User: The target is a transposase, an IS200-like protein from Xanthomonadales; the sequence may be one domain of it. Numbering is sequential along each chain.
Target: MPQHIVQRGNNRLPCFLDDGDRLRYLHLLHEALHATGCQLHAYVLMDKHVHLLAMPPAKGRIGQMMQRLGRNYVALFNGRHGRTGTLWEGRYKACLVNSADYVRRCYRYIELNPARARMTDDPMAYRWSSCPANLGQRRYSALAPHPGWLALGNDPIE
The binder is a nanobody.
Starting binder: QVQLQESGGGLVQAGGSLRLSCAASGRDFSRLDMGWYRQAPGKERELVATISRGGNIVYADSVRGRFTIARDNAKNTVYLQMNSLNPEDTAVYYCNADEDDEERNIWYYYWGQGTQVTVSS

Predicted structure:
């Protein structure tokens, strides 16, 4: 069953300081997905928080993915920026996504986040979400469309 | 609804200093996380500095040691002291505020209209 995952920076601080951080996070995410067998359906990397929509192959795999990803990213972030200590505000939050309609709403919520935040006027122009890749404008090999999303046709936002 | 008004931009010579101010209204300022972003022509908007409601501060690597962010909750104002300016700091500087709705797990962002900073060589 897909899970909607949210993680935010500790002390309400940014978890990404530059685009180099975002590129490295996406690379580590791809490795964590591969190591755990999780499928990624959607993502967005905001300055202070991350949203993922992912399907685990078995119970406990989302937890393993997030632990690997979070640990590896914190080490890299701290090394790049000359800091120590925790980056994430505690454990990630996750909700089970138990219907095709809920999957559609999660895709919409995740991929429209930058436009709602007025980081961009066009969700397809925000490089740090799955929107460009899910609409065929860009490639991120870790993405796999959910069957419920594919069944809705050509507009994942609706 | 939060409204943000920046001031203090202008033209300055390389090596010089400027102090930006951003006045906030419309919500309890003590519950807002504040920040400064900048955007140069043809580039994406980038983080400069943030200061949380609890006073925790982060700087972009490019400005660390030169810029100082501060907040004054009594005046509902956030400041950016910009020292040792160089031409690469030329940009429109935007004040940012954010808050979250923990019940809905939604994050809200507010932006000022921006203030131009131009650093001449």
């Amino acid at each position: 069953m897909p899970q909607h995952i949210v993680q935010r920076g500790n002390n309400r601080l940014p978890c990404f300081l530059d685009d180099g951080d975002r590129l490295r996070y996406l690379h580590l995410l791809h490795e964590a997905l591969h190591a755990t067998g999780c499928q990624l359906h959607a993502y967005v990397l905001m300055d202070k928080h991350v949203h993922l929509l992912a399907m685990p192959p078995a119970k406990g795999r989302i937890g393993q993915m997030m632990q690997r990803l979070g640990r590896n990213y914190v080490a890299l972030f701290n090394g790049r920026h000359g800091r120590t200590g925790t980056l994430w505000e505690g454990r990630y939050k996750a909700c089970l996504v138990n219907s095709a309609d809920y999957v559609r709403r999660c895709y919409r919520y995740i991929e429209l986040n930058p436009a709602r935040a007025r980081m961009t006027d066009d969700p397809m122009a925000y490089r740090w979400s799955s929107c460009p890749a899910n609409l065929g404008q860009r490639r991120y090999s870790a993405l796999a469309p959910h069957p419920g999303w594919l069944a809705l046709g050509n507009d994942p936002i609706e | 609804q939060v409204q943000l008004q920046e001031s203090g931009g202008g033209l300055v010579q390389a090596g010089g200093s400027l102090r930006l101010s951003c006045a906030a209204s419309g919500r309890d300022f003590s519950r807002l996380d504040m920040g400064w972003y900048r955007q140069a022509p043809g580039k994406e908007r980038e983080l400069v500095a943030t200061i949380s409601r609890g006073g925790n501060i982060v700087y972009a690597d490019s400005v660390r040691g030169r810029f100082t962010i501060a907040r004054d909750n009594a005046k509902n104002t956030v400041y950016l002291q910009m020292n040792s300016l160089n031409p690469e700091d030329t940009a429109v500087y935007y004040c940012n505020a954010d808050e979250d709705d923990e019940e809905r797990n939604i994050w809200y962002y507010y932006w000022g209209q921006g203030t131009q900073v131009t650093v001449s060589s």
What does the site look like?

Expert: Proteins of this family cut and rejoin DNA to move insertion sequences. The site is mixed. The target's R8, R12 and K48 make a basic patch, with acidic D47, D18 and D19 nearby. L13, P14 and L17 form a greasy loop, and A117 and M119 offer another apolar spot. In the starting model, binder CDR3 acids D98, D100 and E102 pair with the basic patch, D33 in CDR1 pairs with R12, and CDR2 lies along the greasy loop. Everything here is computed, not measured: the structures are models, and each effect on binding comes from a prediction model's scoring of the interface.

User: We have to decide which designs to keep. Should the W107→Y mutant, in CDR3, bind the target worse than the running best, which is still the starting design?

Expert: Yes, it is predicted to bind worse, so the start stays the running best. W107 lies against the target's R8, K48 and H49. Y107 keeps R8 and H49 but loses K48. The likely reason is size: tyrosine is also aromatic, but it covers less surface.

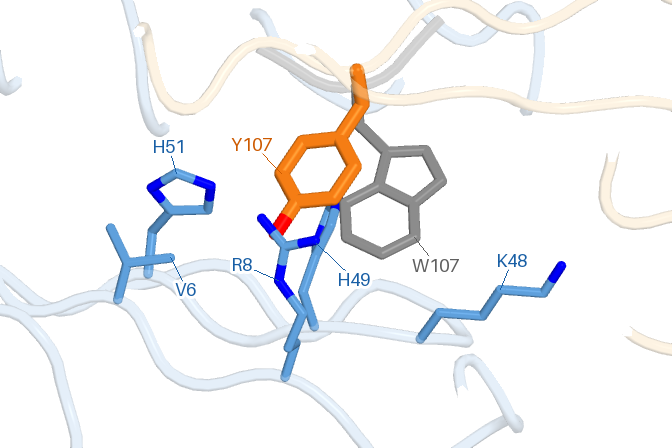
Close-up of W107→Y, with the old side chain in gray, the new one in orange and target residues V6, R8, K48, H49 and H51 in blue. Throughout, dashed lines are the polar contacts of just the one model drawn; the discussion ignores those that don't recur across predictions.

User: Briefly: R53→L in CDR2, and binding?

Expert: Impairs it, by prediction, and the swap is dropped. R53 packs against the target's R12 despite the matching positive charges. L53 removes that clash of charge and still touches R12, yet D100 and E102 in CDR3 lose their salt bridges to R12. Those losses probably outweigh the relief, though the model doesn't show why a swap in CDR2 brings them about.

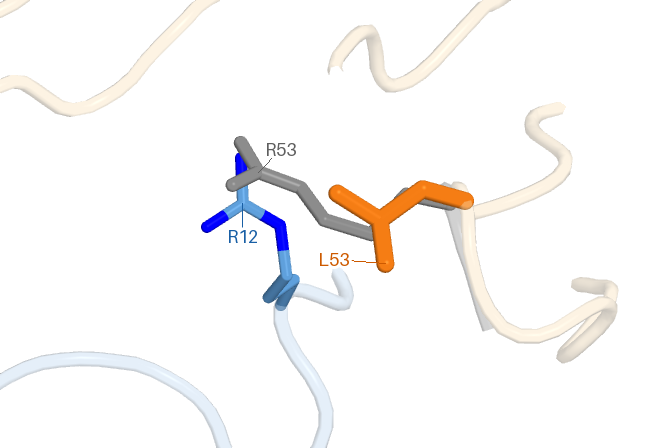
Close-up of R53→L beside target residue R12.

User: Would you expect T50→W, also in CDR2, to loosen this binder's hold on the target?

Expert: Yes, it loosens a great deal in the prediction, and the running best is unchanged. T50 is a small side chain resting on the target's P14. For W50 the model finds no placement it can trust, so there are no new contacts to read. Tryptophan's bulk is the likely problem.

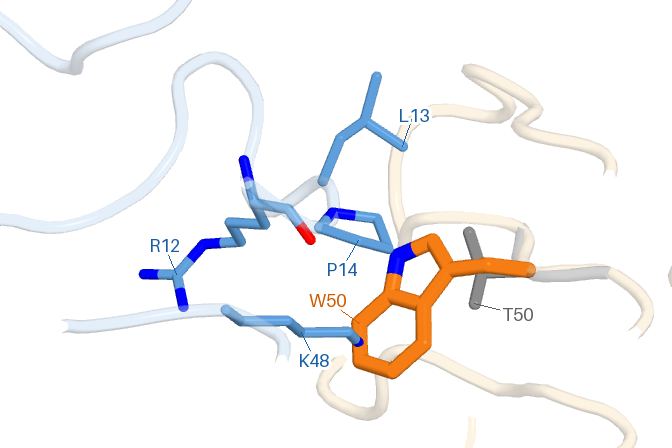
Close-up of T50→W, laid onto the earlier design's pose, near target residues R12, L13, P14 and K48.

User: Would you expect N105→L, in CDR3, to help this binder engage the target?

Expert: No, it is predicted to hinder engagement, and N105 stays. The local contacts hardly change: residue 105 still sits on the target's V6, and its backbone still hydrogen-bonds to the target's Y109. The recorded loss is elsewhere, where binder Y37 no longer packs against D47. Trading a polar side chain for a greasy one may be the cause, but these contacts don't settle it.

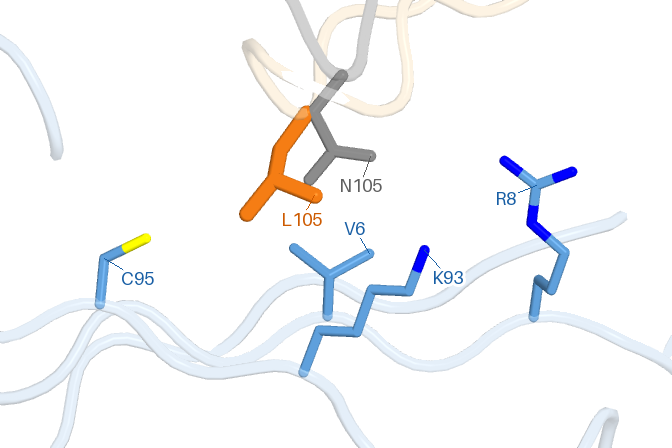
Close-up of N105→L near target residues V6, R8, K93 and C95.

User: Could I trouble you to assess whether S52→R + D100→E turns this binder into a better or a worse one? The first swap is in CDR2, the second in CDR3.

Expert: A worse binder, and by a wide margin in the prediction; neither swap is kept. S52 only grazes the target's N11 and R12, while D100 forms salt bridges with R8 and R12. In the mutant, neither new side chain has a reliable position. R52 would bring positive charge towards R12, a plausible source of trouble, but the swaps came together and the blame can't be divided.

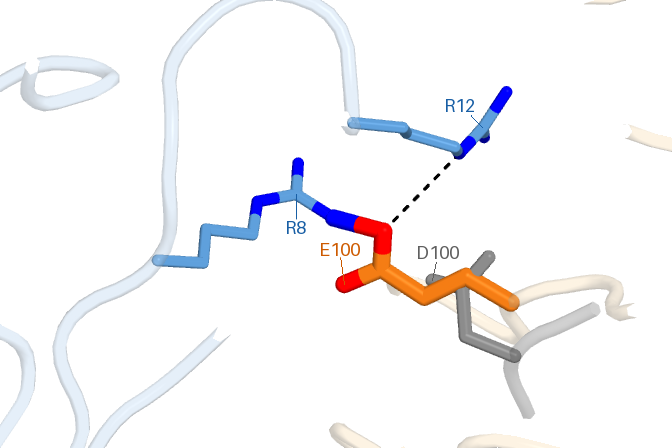
Close-up of D100→E near target residues R8 and R12.

User: Again with a view to what we keep: should V58→L + Y109→H bind worse than the running best? V58 is in CDR2, Y109 in CDR3.

Expert: Yes, worse, according to the model, so both positions revert. V58 covers the target's L13, P14 and L17; L58 loses P14. Y109 hydrogen-bonds to H49 and packs on A117; H109 gives up the bond, keeps A117 and adds M119. Binder Y110 also gains R118, but E102 loses its salt bridge to R12 and Y37 its packing on D47. The weakened charge pairing may explain the drop, though not which swap causes it.

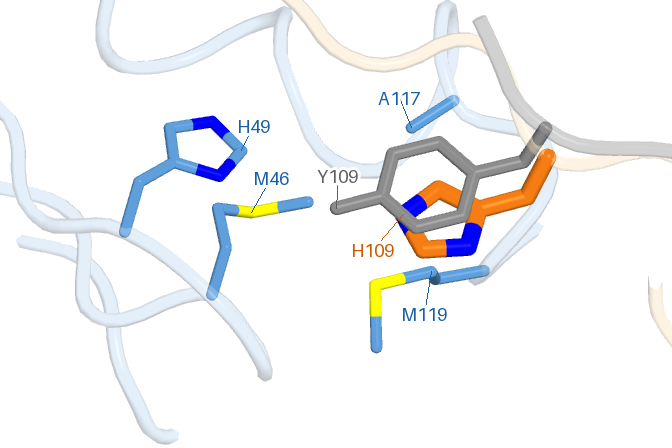
Close-up of Y109→H near target residues M46, H49, A117 and M119.

User: Briefly: Y109→D alone, and binding?

Expert: Impairs it badly, by prediction, and tyrosine stays. The hydrogen bond to the target's H49 and the packing on A117 are no longer seen, because the model can't place D109 with any confidence. A small, charged side chain is probably a poor stand-in for an aromatic ring beside an alanine.

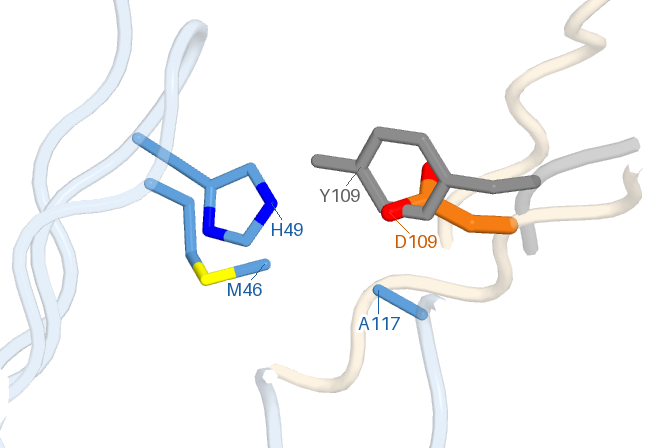
Close-up of Y109→D near target residues M46, H49 and A117.

User: Would you expect I57→Y, in CDR2, to loosen the hold?

Expert: No, the model has it tightening, and this mutant becomes the running best. The contacts don't say why: I57 only brushes the target's L13, and so does Y57. Everything from here on carries Y57.

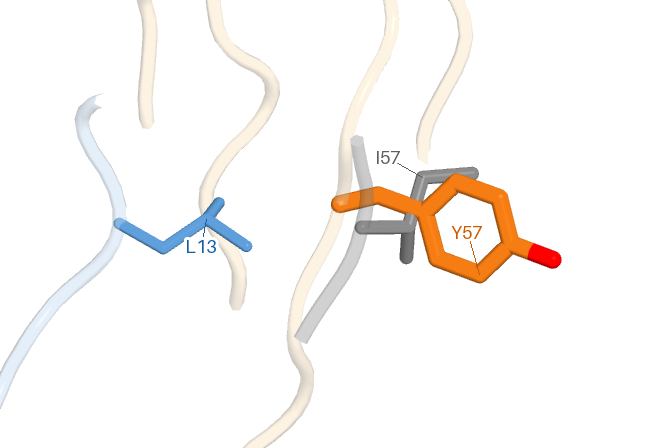
Close-up of I57→Y near target residue L13.

User: On that background, would R53→A + V58→S, both in CDR2, help the binder engage the target?

Expert: No, the pair is expected to hinder it, and it is not carried forward. R53 packs on the target's R12, whereas A53 has no lasting contact. V58 and S58 both rest on P14. In CDR3, D100 and E102 lose their salt bridges to R12, and E102 picks up K93 instead. The lost pairing with R12 is the likeliest cost, but the swaps can't be judged separately.

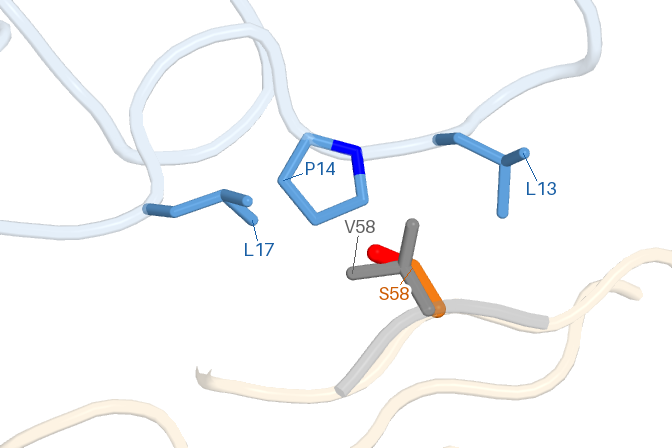
Close-up of V58→S near target residues L13, P14 and L17.

User: Y109→D was tried on the starting design. With Y57 in place, does it make a better or a worse binder?

Expert: A worse one, by prediction, so Y109 remains. This time D109 has a readable position: it still packs on the target's A117 but lacks the hydrogen bond to H49. The earlier inference holds, that an acid suits this spot poorly.

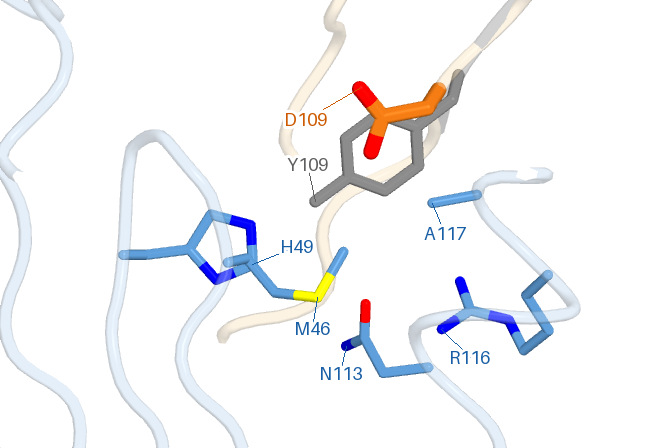
Close-up of Y109→D, with Y57 present, near target residues M46, H49, N113, R116 and A117.

User: Would a D33→W mutant, in CDR1, bind worse than the running best?

Expert: Yes, far worse in the model, and D33 is retained. D33 packs on the target's R12 and forms a salt bridge with it. W33 can't be placed reliably. The swap removes the negative charge facing an arginine and adds bulk, and either could be to blame.

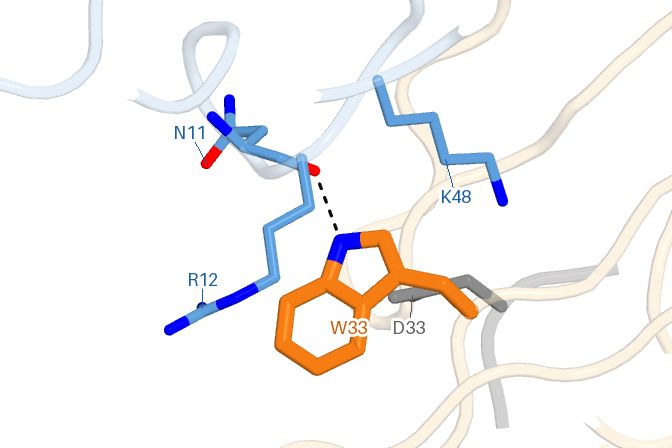
Close-up of D33→W near target residues N11, R12 and K48.

User: Briefly: N56→L + Y59→S, both in CDR2, and binding?

Expert: Improves it, by prediction; both swaps join Y57 in the running best. The contacts don't account for the gain. N56 packs on the target's N11 and L13, while L56 shows only N11, and residue 59 merely grazes L17 before and after. Leucine may suit this greasy loop better than asparagine, but the credit belongs to the pair.

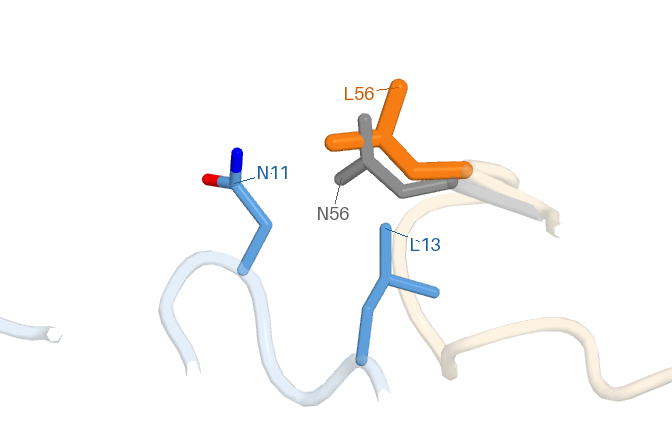
Close-up of N56→L near target residues N11 and L13.

User: Would I106→V, in CDR3, loosen the hold?

Expert: No, the predicted hold is about the same, so the running best keeps I106. Either side chain makes only slight contact with the target's Y109. The two are similar in shape and equally greasy, which fits the flat result.

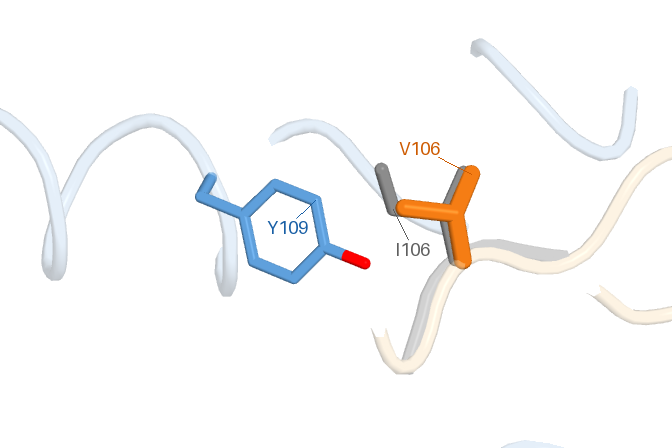
Close-up of I106→V near target residue Y109.

User: Would T50→Q help the binder engage the target?

Expert: No, engagement looks unaffected in the model, and T50 stays. Q50 still packs on the target's P14, and binder D33 gains a salt bridge to K48 without a visible payoff. A moderately larger, uncharged polar side chain seems to be tolerated here.

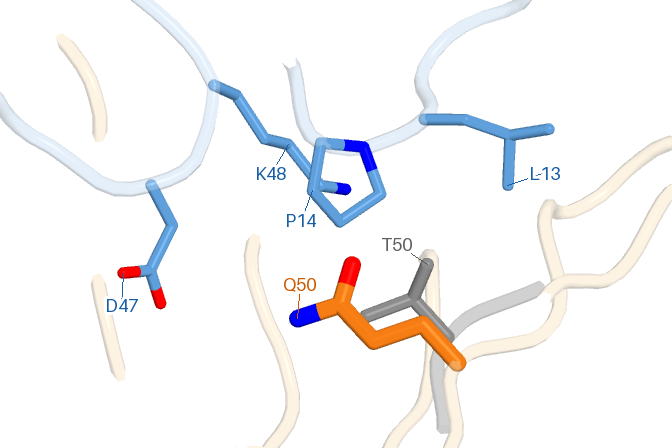
Close-up of T50→Q near target residues L13, P14, D47 and K48.

User: And T50→E: a better binder or a worse one?

Expert: A worse one, by prediction, and it is set aside. E50 keeps P14 and gains a salt bridge to the target's K48, as does D33. But it also puts a negative charge close to the target's D47. Since uncharged Q50 is neutral, that repulsion is a reasonable suspect.

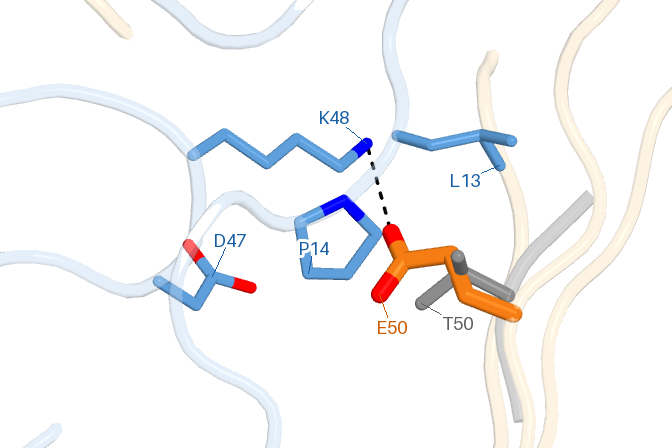
Close-up of T50→E near target residues L13, P14, D47 and K48.

User: Back in CDR1, should D33→S bind worse than the running best?

Expert: Yes, the model ranks it worse, and D33 is kept. The salt bridge to the target's R12 disappears, leaving S33 with only faint contact with R12 and K48. Losing the negative charge is the simplest explanation.

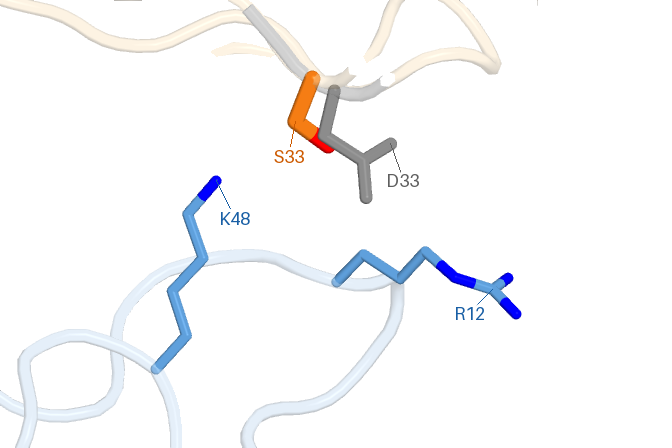
Close-up of D33→S near target residues R12 and K48.

User: Briefly: D33→Q, and binding?

Expert: Impairs it, by prediction, so aspartate stays again. Q33 still packs on the target's R12 but can't form the salt bridge. T50 gains a hydrogen bond to K48, and V58 and W107 pick up some packing, while Y37, L47 and R53 lose some. Contact without charge appears not to be enough.

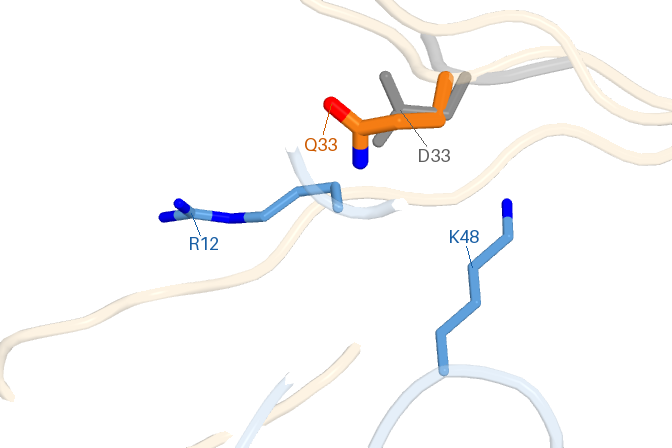
Close-up of D33→Q near target residues R12 and K48.

User: Would Y109→H, now without any change at V58, loosen the hold?

Expert: No, it is predicted to tighten it, and H109 is carried forward. Y109's hydrogen bond to the target's H49 goes, but H109 packs on M119 and its backbone bonds to the backbone of A117. Elsewhere D33 reaches K48, E44 forms a salt bridge with R127, and R45 hydrogen-bonds to the backbone of M119. Against that, E102 loses R12, and Y37 and L47 lose some packing. The new polar contacts probably outweigh the losses. The earlier pairing with L58 fared worse, but on a different background, so L58 can't be blamed with certainty.

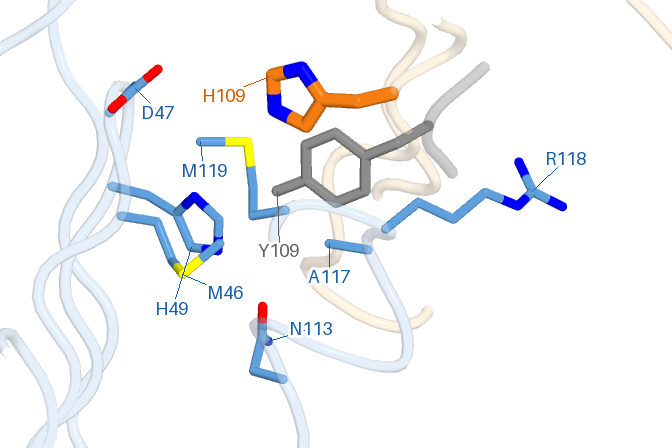
Close-up of Y109→H near target residues M46, D47, H49, N113, A117, R118 and M119.

User: Which design is best overall, then?

Expert: This last mutant, which carries N56→L, I57→Y, Y59→S and Y109→H and is predicted to bind far better than the start.
Best design: QVQLQESGGGLVQAGGSLRLSCAASGRDFSRLDMGWYRQAPGKERELVATISRGGLYVSADSVRGRFTIARDNAKNTVYLQMNSLNPEDTAVYYCNADEDDEERNIWYHYWGQGTQVTVSS

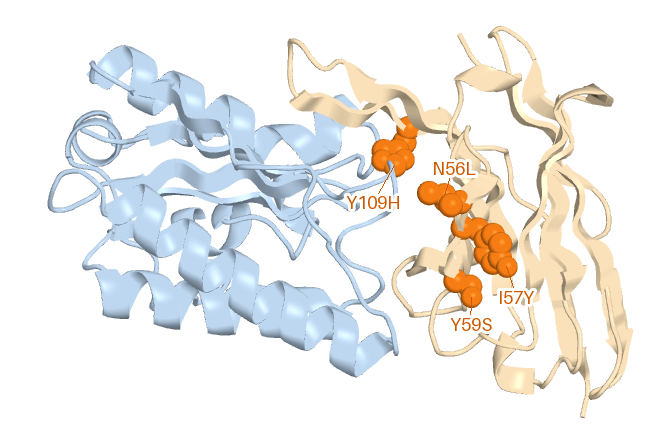
The whole complex, with the target in pale blue, the binder in pale orange and the side chains that differ from the start as orange spheres.

User: What does this target want from a binder?

Expert: The predictions favor negative charge facing the basic patch. D33 is the clearest case: serine, glutamine and tryptophan all do worse there. D98, D100 and E102 pair with R8, R12 or K48 in the final model, so they look worth keeping, though D100 was tested only alongside S52→R. Acid isn't welcome everywhere: E50, near D47, and D109, by A117, are both predicted to hurt.

Along the greasy loop, position 50 favors a modest, uncharged side chain; threonine and glutamine are level, and tryptophan is far worse. Y57 helps for reasons the contacts don't reveal, and L56 with S59 helps as a pair. V58 is best left alone for now, since its swaps were tried only in losing pairs. R53 also merits keeping despite its charge, because leucine is worse there and alanine fails in a pair.

In CDR3, position 107 favors tryptophan's broad aromatic surface over tyrosine, and 105 favors asparagine over leucine. Position 106 accepts isoleucine or valine. At 109, histidine is preferred in the final background, tyrosine is serviceable, and aspartate is best avoided. Whether any of these designs truly binds is still unknown.